A nanobody against a phospholipid transport protein from Undibacterium

The target, a phospholipid transport system transporter-binding protein, or possibly one domain of it: MYTVTGELSHDNANAVVAAGLSAIAAGQSAFDLSALTKIDSSAVAVMIAWQRQAIQKGVQLQFSGYSASLLSLLALYGLNEQFQLHTPERH

The starting nanobody: QVQLQESGGGLVQAGGSLRLSCVASGRLSSSTLSVWFRQAPGKERKFVAAIWGDAALYAESVKGRFTISRDNAKNTVHLQMNSLKPEDTAVYYCHSHDFSTDEEYWGKGTQVTVSS

The predicted pose of the binder on its target:
Amino acid sequence: MYTVTGELSHDNANAVVAAGLSAIAAGQSAFDLSALTKIDSSAVAVMIAWQRQAIQKGVQLQFSGYSASLLSLLALYGLNEQFQLHTPERH
Amino acid sequence: QVQLQESGGGLVQAGGSLRLSCVASGRLSSSTLSVWFRQAPGKERKFVAAIWGDAALYAESVKGRFTISRDNAKNTVHLQMNSLKPEDTAVYYCHSHDFSTDEEYWGKGTQVTVSS
């Protein structure tokens, strides 16, 4: 599992993209977003960049720990179906 | 307010092709996320394709048939639609978001109708 940390914002987007791409190259496919402290619309672009690389490598990314704010941003663009989003459900 | 102008819609027979264009009145850059989505009457809006930098992502229903591209010099986003099907019939919307300014840009949509 790869834990994403810090801000997911325009000022930090390229660094966040690069770190996630390195994790995919190292064989990680489960991304935990619960430690992110600030999220704006650039999160959508970052996730697109990660997903494209994962598809090229034949890897299915799974995302968990995302905020309601991020889910709302994805829904705004109609992208919530394009990602494997782990929604809290009862065992 | 920056505006987007869609064009290229129309009536086409199944198996045909259309090329949609979305011209921005403001600057498009590598910091801009551009999205095409579509909405048929009485249905929810659906994602079609997105592009950010060189990264493009497609809905499974259009993968291999549609291609999104961007020409930053002309502030234009394109959607090349090949092998069109009746289920592709919808109003197609171009939407862009510039992350450096946090500004959103909207189009009014262009109708695509695919007859069998």

The site was a largely helical face of the target. At the start, binder W52 in CDR2 lay against target V17, A45 and A49, and L57 against target I48 and Q51. CDR1 residues L33 and V35 met target Y77, framework F47 covered target G78, L79 and Q82, and CDR3 reached a polar edge at target H10, S41 and S42.

All structures and binding outcomes here are computer predictions, and none was measured. Residues are numbered sequentially along each chain, without an antibody numbering scheme. Each design was built on the best one so far, called the parent.

1. Relative to the parent, D54S in CDR2 made the predicted interaction weaker. The aspartate had only grazed target R52, and the serine variant could not be placed reliably. Removing a negative charge near an arginine might matter, but so marginal a contact did not explain the result. D54 stayed.

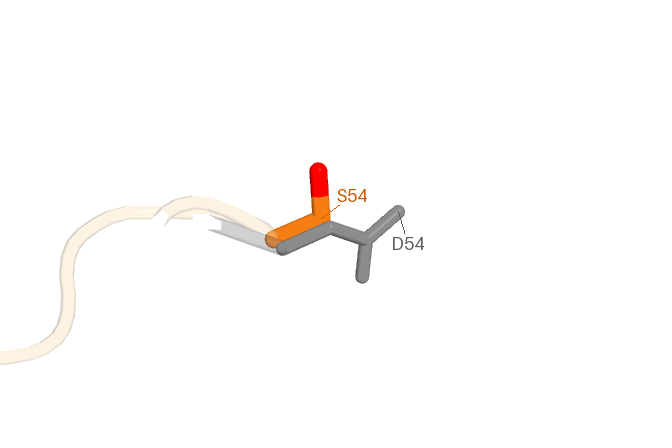
The binder swap D54S, with the old side chain gray and the new one orange; target residues, blue in these close-ups, are too distant to appear here. Dashes in these pictures mark polar contacts in a single prediction; the text counts only contacts that most of the models share.

2. Following S31D in CDR1 and A56Q in CDR2, the complex showed improved binding in the model. Before and after, these positions only brushed target H10 and R52, respectively. Elsewhere, binder K46 gained a salt bridge to target E81, F99 a backbone hydrogen bond to target H10, and W106 contact with target L76, while A55 slipped off target R52. Neither swap could be credited alone, and both were carried forward.

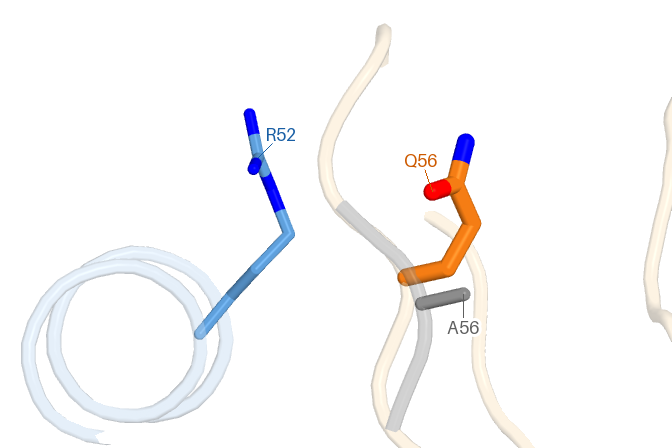
Binder A56Q beside target R52.

3. S100T in CDR3 preserved predicted binding. The serine had just reached target H10, and the threonine made no lasting contact, so there was apparently little to lose. The parent was unchanged.

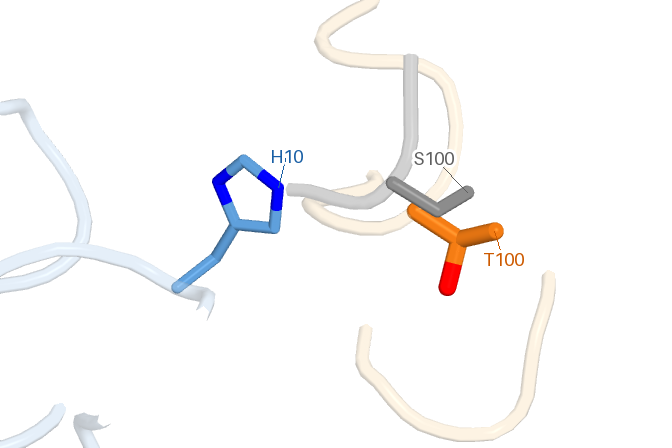
Binder S100T beside target H10.

4. Compared with the parent, F99L in CDR3 made the predicted interaction stronger. Leucine stayed against target S41 and S42 but gave up phenylalanine's contacts with target H10 and A45. Binder L33 and F37 gained contact with target Y77, and A55 returned to target R52, while the K46 salt bridge, the W106 contact and a hydrogen bond from H95 to target Y77 disappeared. Perhaps the smaller side chain let the nanobody seat differently. L99 was kept.

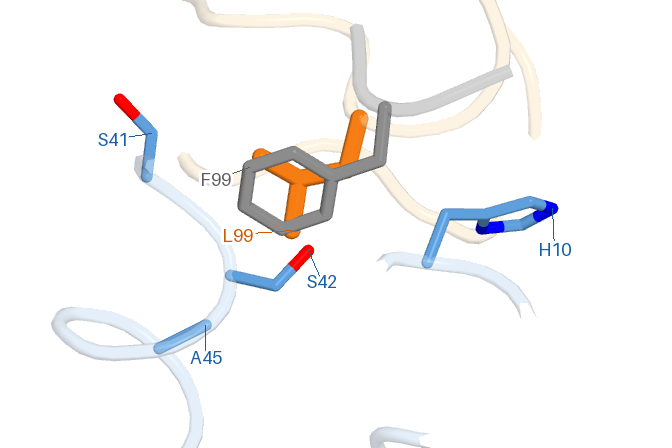
Binder F99L with target H10, S41, S42 and A45.

5. After S100Q, modelled binding was essentially unchanged. In this parent the serine rested against target H10, whereas the longer glutamine only skimmed it and found no new partner for its amide. Serine remained.

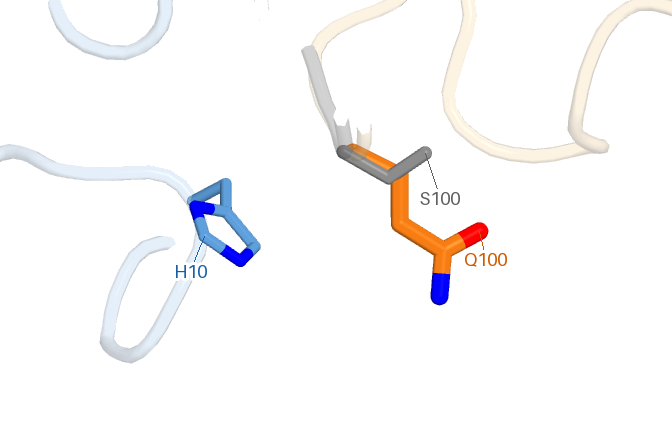
Binder S100Q beside target H10.

6. Together, D31P in CDR1 and L99Q in CDR3 greatly weakened predicted binding. D31 had by now been hydrogen-bonding to target H10, which proline's side chain cannot do, and that contact vanished. Q99 traded leucine's packing for a hydrogen bond to target S42. Binder H97 lost its bonds to target S41 and Y77, L57 left target Q51, and D102 came close to the like-charged target D40. Either swap could have been responsible, and both were dropped.

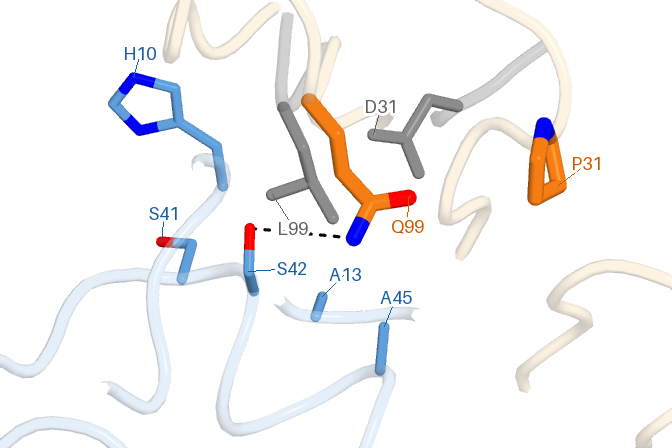
Binder L99Q and D31P with target H10, A13, S41, S42 and A45.

7. Against the parent, W52M and Y58N in CDR2 made the predicted interaction far weaker, and no dependable complex emerged. The tryptophan had covered target V17, A45 and A49, while the tyrosine had scarcely reached target Q82. That made W52M the likelier cause, though this pair could not establish it. Neither was kept.

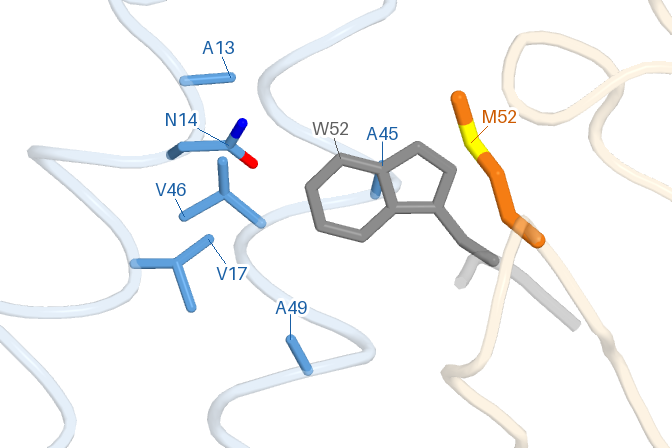
Binder W52M with target A13, N14, V17, A45, V46 and A49.

8. With H97T in CDR3, the complex showed improved predicted binding. Histidine had hydrogen-bonded to target S41 and Y77 and pressed against the serine. Threonine retained only the bond to Y77. A small hydroxyl-bearing side chain may have satisfied the tyrosine with less crowding than an imidazole. T97 passed into the parent.

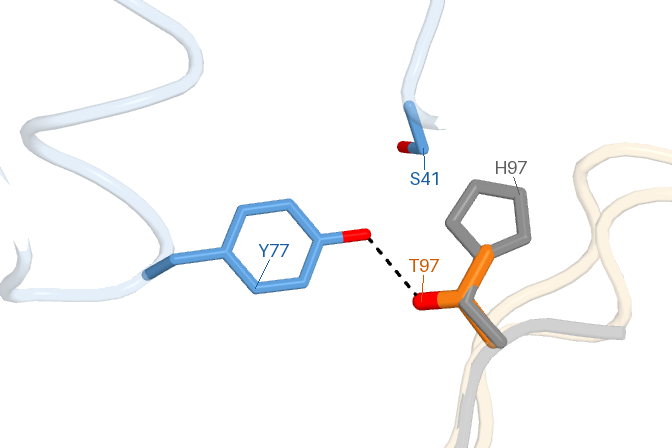
Binder H97T with target S41 and Y77.

9. The consequence of L57A in CDR2 and D102L in CDR3 was sharply weakened binding in the model, with no trustworthy placement. Alanine lacked the reach that had let leucine lie against target I48 and Q51. The other swap put a hydrophobic group where aspartate had skirted polar target D40 and S41. Both were plausible liabilities, and both were discarded.

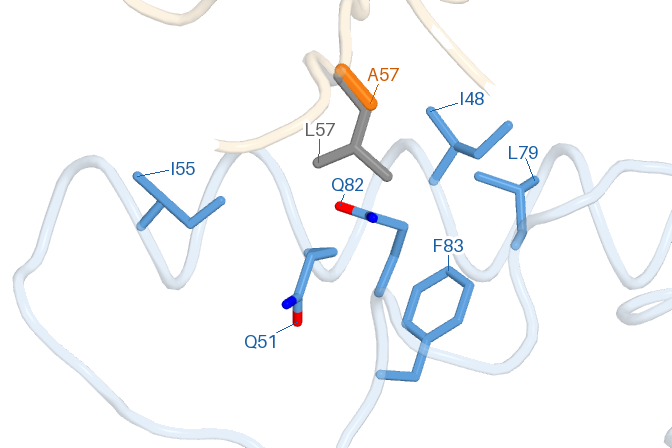
Binder L57A, laid onto the parent's pose, with target I48, Q51, I55, L79, Q82 and F83.

10. Relative to the parent, T32V in CDR1 and Q56A in CDR2 made the predicted interaction stronger. Position 32 had no persistent target contact either way, and position 56, now back to its original alanine, still only grazed target R52. The visible gain was binder L57 reaching target F83, suggesting an indirect adjustment that could not be assigned to either swap. Both were kept.

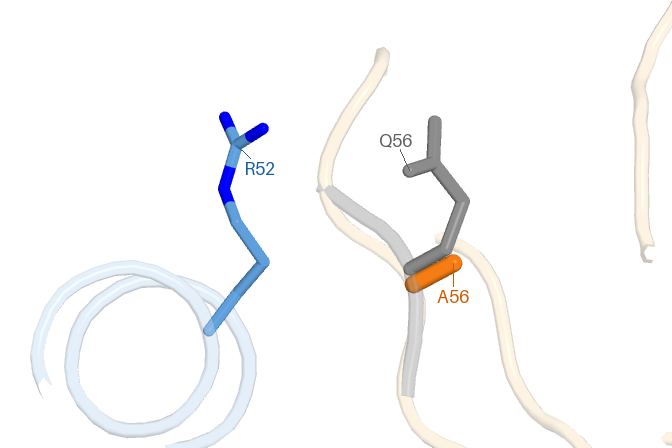
Binder Q56A beside target R52.

11. Following L99Y and D102T in CDR3, predicted binding was severely impaired, and the nanobody had no convincing position on the target. Tyrosine may have been too bulky for leucine's place against target S41 and S42, consistent with the earlier gain on removing phenylalanine. However, the aspartate near target D40 and S41 went too, so the cause remained ambiguous. The parent stood.

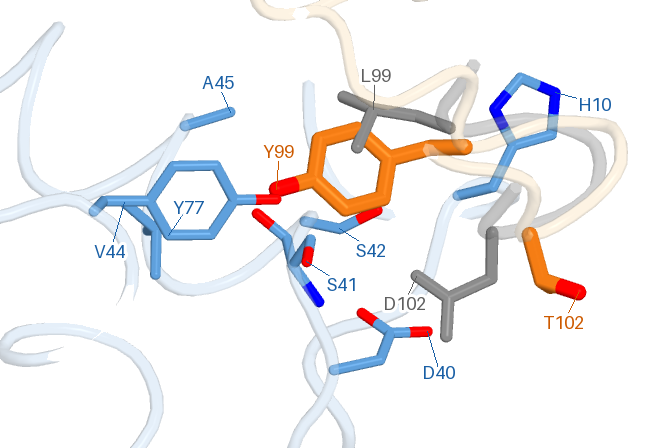
Binder L99Y and D102T, laid onto the parent's pose, with target H10, D40, S41, S42, V44, A45 and Y77.

12. S100T, T101V and E104G, all in CDR3, strengthened predicted binding. Position 100 stayed against target H10, position 101 remained out of steady contact, and glycine gave up a faint touch on target L76. Binder D102 now settled against target D40 and hydrogen-bonded to both the side chain and backbone of target S41, while L99 left target S42. The loop had probably rearranged. S100T alone had been neutral in an earlier parent, and no swap could be singled out. All three were carried forward.

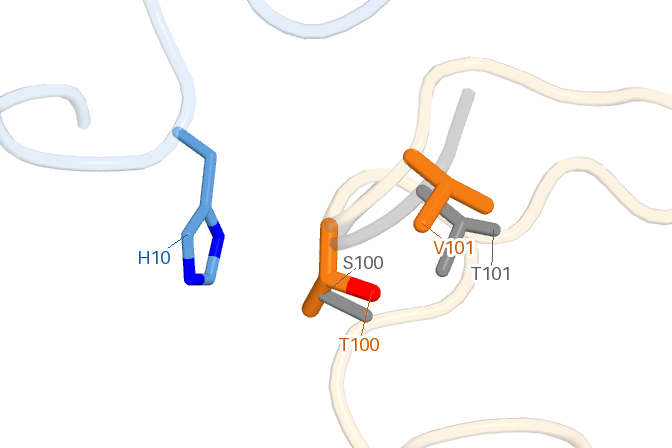
Binder S100T and T101V with target H10.

13. Compared with the parent, A50Y in CDR2 and T100S in CDR3 made the predicted interaction much weaker. Alanine had hardly reached target I48, whereas tyrosine lay against target I48, Y77 and L79 and hydrogen-bonded to the Y77 backbone. Position 100 kept its contact with target H10. Binder W52 picked up target V46, but D102 lost its bond to the target S41 backbone. The large ring may have wedged the interface out of register, although it was not tested alone. Both swaps were dropped.

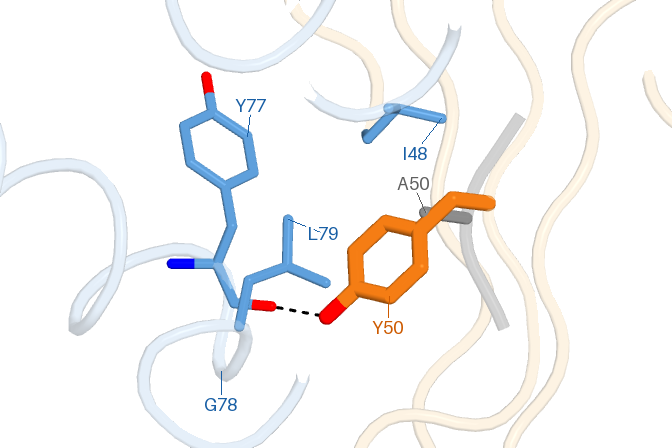
Binder A50Y with target I48, Y77, G78 and L79.

14. After L33G in CDR1, modelled binding was badly impaired, and no reliable arrangement was found. Leucine had bridged target V44 and Y77. Glycine presumably left a hollow between these hydrophobic surfaces, and may also have loosened the binder's backbone. L33 stayed.

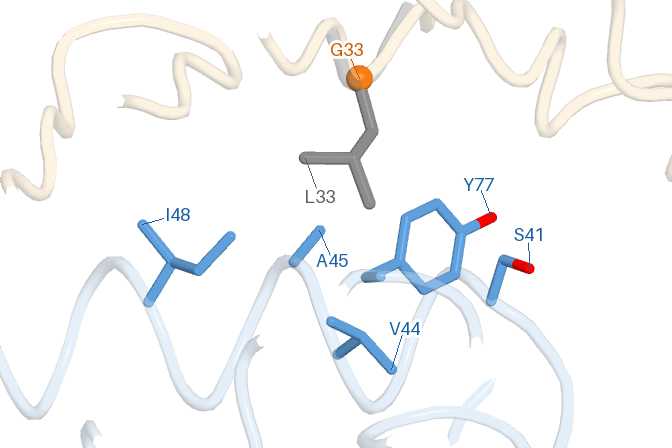
Binder L33G, laid onto the parent's pose, with target S41, V44, A45, I48 and Y77.

15. H95Y, at the base of CDR3, preserved predicted binding. Either ring rested against target Y77, and binder L99 regained target S42 without evident benefit. The position seemed to accept both aromatic side chains, and histidine was retained.

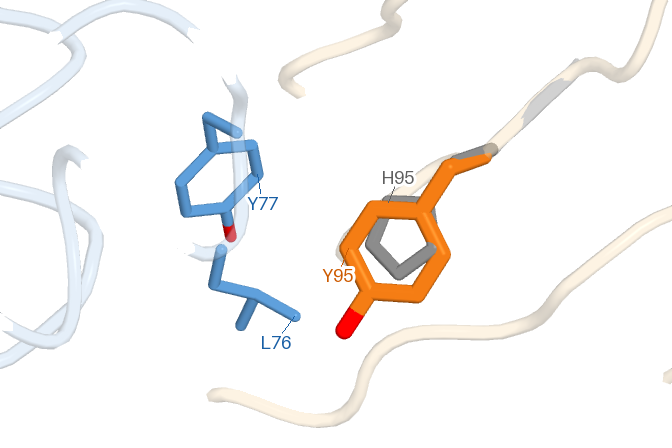
Binder H95Y with target L76 and Y77.

16. Relative to the parent, D54I and Y58R in CDR2 made the predicted interaction neither stronger nor weaker. A backbone hydrogen bond between binder D54 and target R52 gave way to a glancing contact, and position 58 remained at the fringe of target Q82. A negative charge at 54 thus seemed dispensable in this setting, leaving the earlier serine result unexplained. Neither swap was adopted.

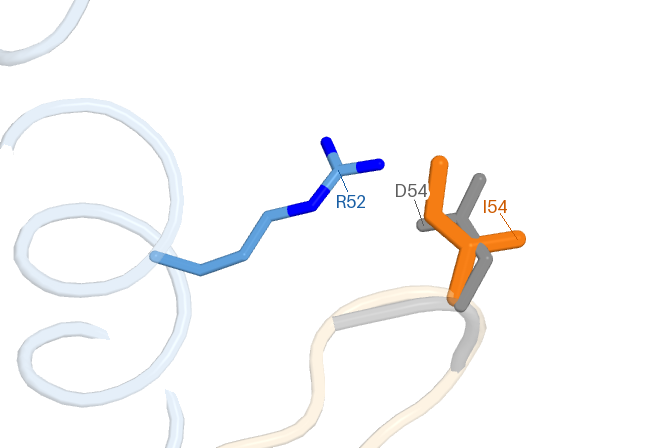
Binder D54I beside target R52.

17. Following W52M, this time alone, predicted binding was greatly impaired. Tryptophan had spanned target A13, V17, A45 and A49, but methionine held only A45. Binder A55 also left target A49, and D102 lost its bond to the target S41 backbone. Small target side chains like these leave room for a broad, flat ring, which a thin, flexible chain probably could not replace. W52 stayed.

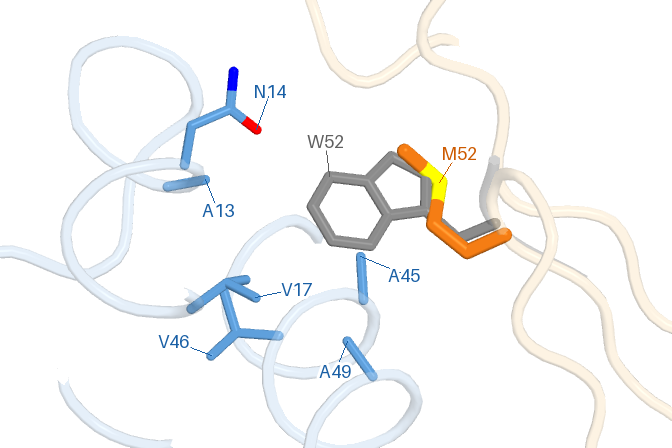
Binder W52M with target A13, N14, V17, A45, V46 and A49.

18. D54Y and A56T in CDR2 left modelled binding about the same. Position 54 again lost its backbone bond to target R52, both new residues merely brushed that arginine, and binder A55 moved off it. Close contact with target R52 appeared to contribute little. The parent was unchanged.

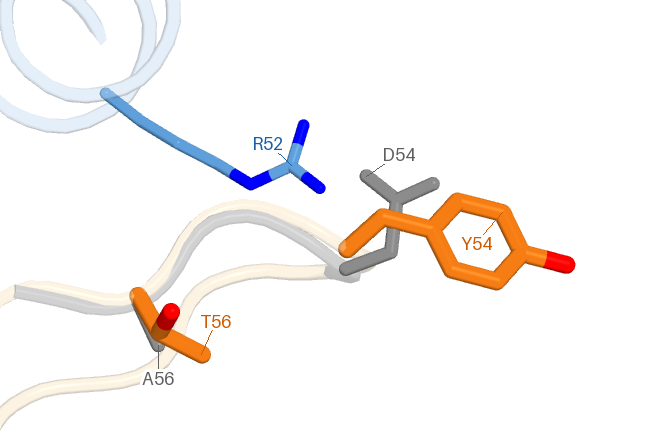
Binder D54Y and A56T beside target R52.

19. Against the parent, W52F made the predicted interaction weaker, though less drastically than methionine had. Phenylalanine likewise kept target A45 and lost A13, V17 and A49, while binder L99 regained target S42. An aromatic ring seemed to help, but the full breadth of the indole was apparently needed to cover the patch. Tryptophan was retained.

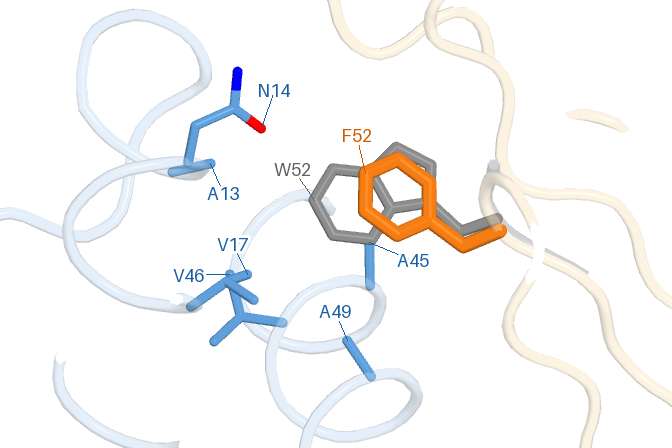
Binder W52F with target A13, N14, V17, A45, V46 and A49.

The best overall was design 12, carrying S31D, T32V, H97T, F99L, S100T, T101V and E104G. Its interface was modelled with confidence, and its predicted binding was far better than the starting nanobody's.

Its sequence: QVQLQESGGGLVQAGGSLRLSCVASGRLSSDVLSVWFRQAPGKERKFVAAIWGDAALYAESVKGRFTISRDNAKNTVHLQMNSLKPEDTAVYYCHSTDLTVDEGYWGKGTQVTVSS

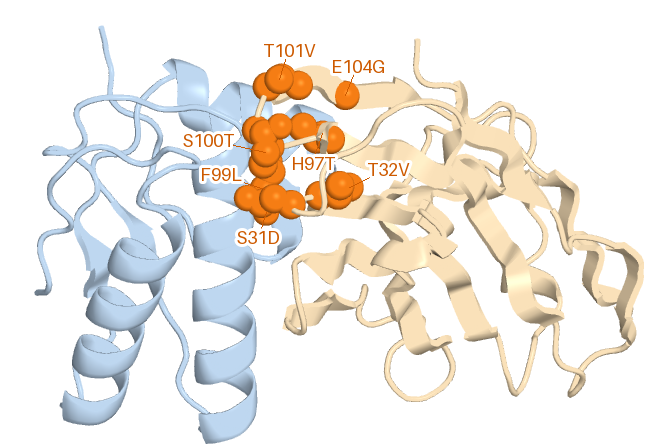
The whole final complex, with the target pale blue, the binder pale orange and side chains that differ from the start as orange spheres.

For this target, the predictions favor a hydrophobic core with a compact CDR3 at its polar edge. The clearest requirements are binder W52 across target A13, V17, A45 and A49, and L33 between target V44 and Y77. Binder V35, F37 and a ring at 95 also surround that tyrosine, while F47 covers target G78, L79 and Q82, and L57 meets target I48, Q51, R52 and F83. Of these, V35, F37 and F47 were never varied, and L57 was changed only in a pair.

At the edge, the predictions prefer threonine to histidine at binder 97, bonded to target Y77, and leucine to phenylalanine at 99, against target S41. Binder D31 and D102 supply hydrogen bonds to target H10 and S41, the latter despite nearby target D40, though neither aspartate was tested alone. Binder positions 56 and 100 appear fairly tolerant, and 54 gave mixed results.

The predictions argue against shrinking binder W52 or L33 and, less certainly, against shortening L57, removing either of those aspartates, or putting bulky rings at 50 or 99. Extra contacts did not reliably help: the smaller side chains at 97 and 99 each touched less of the target, yet improved predicted binding.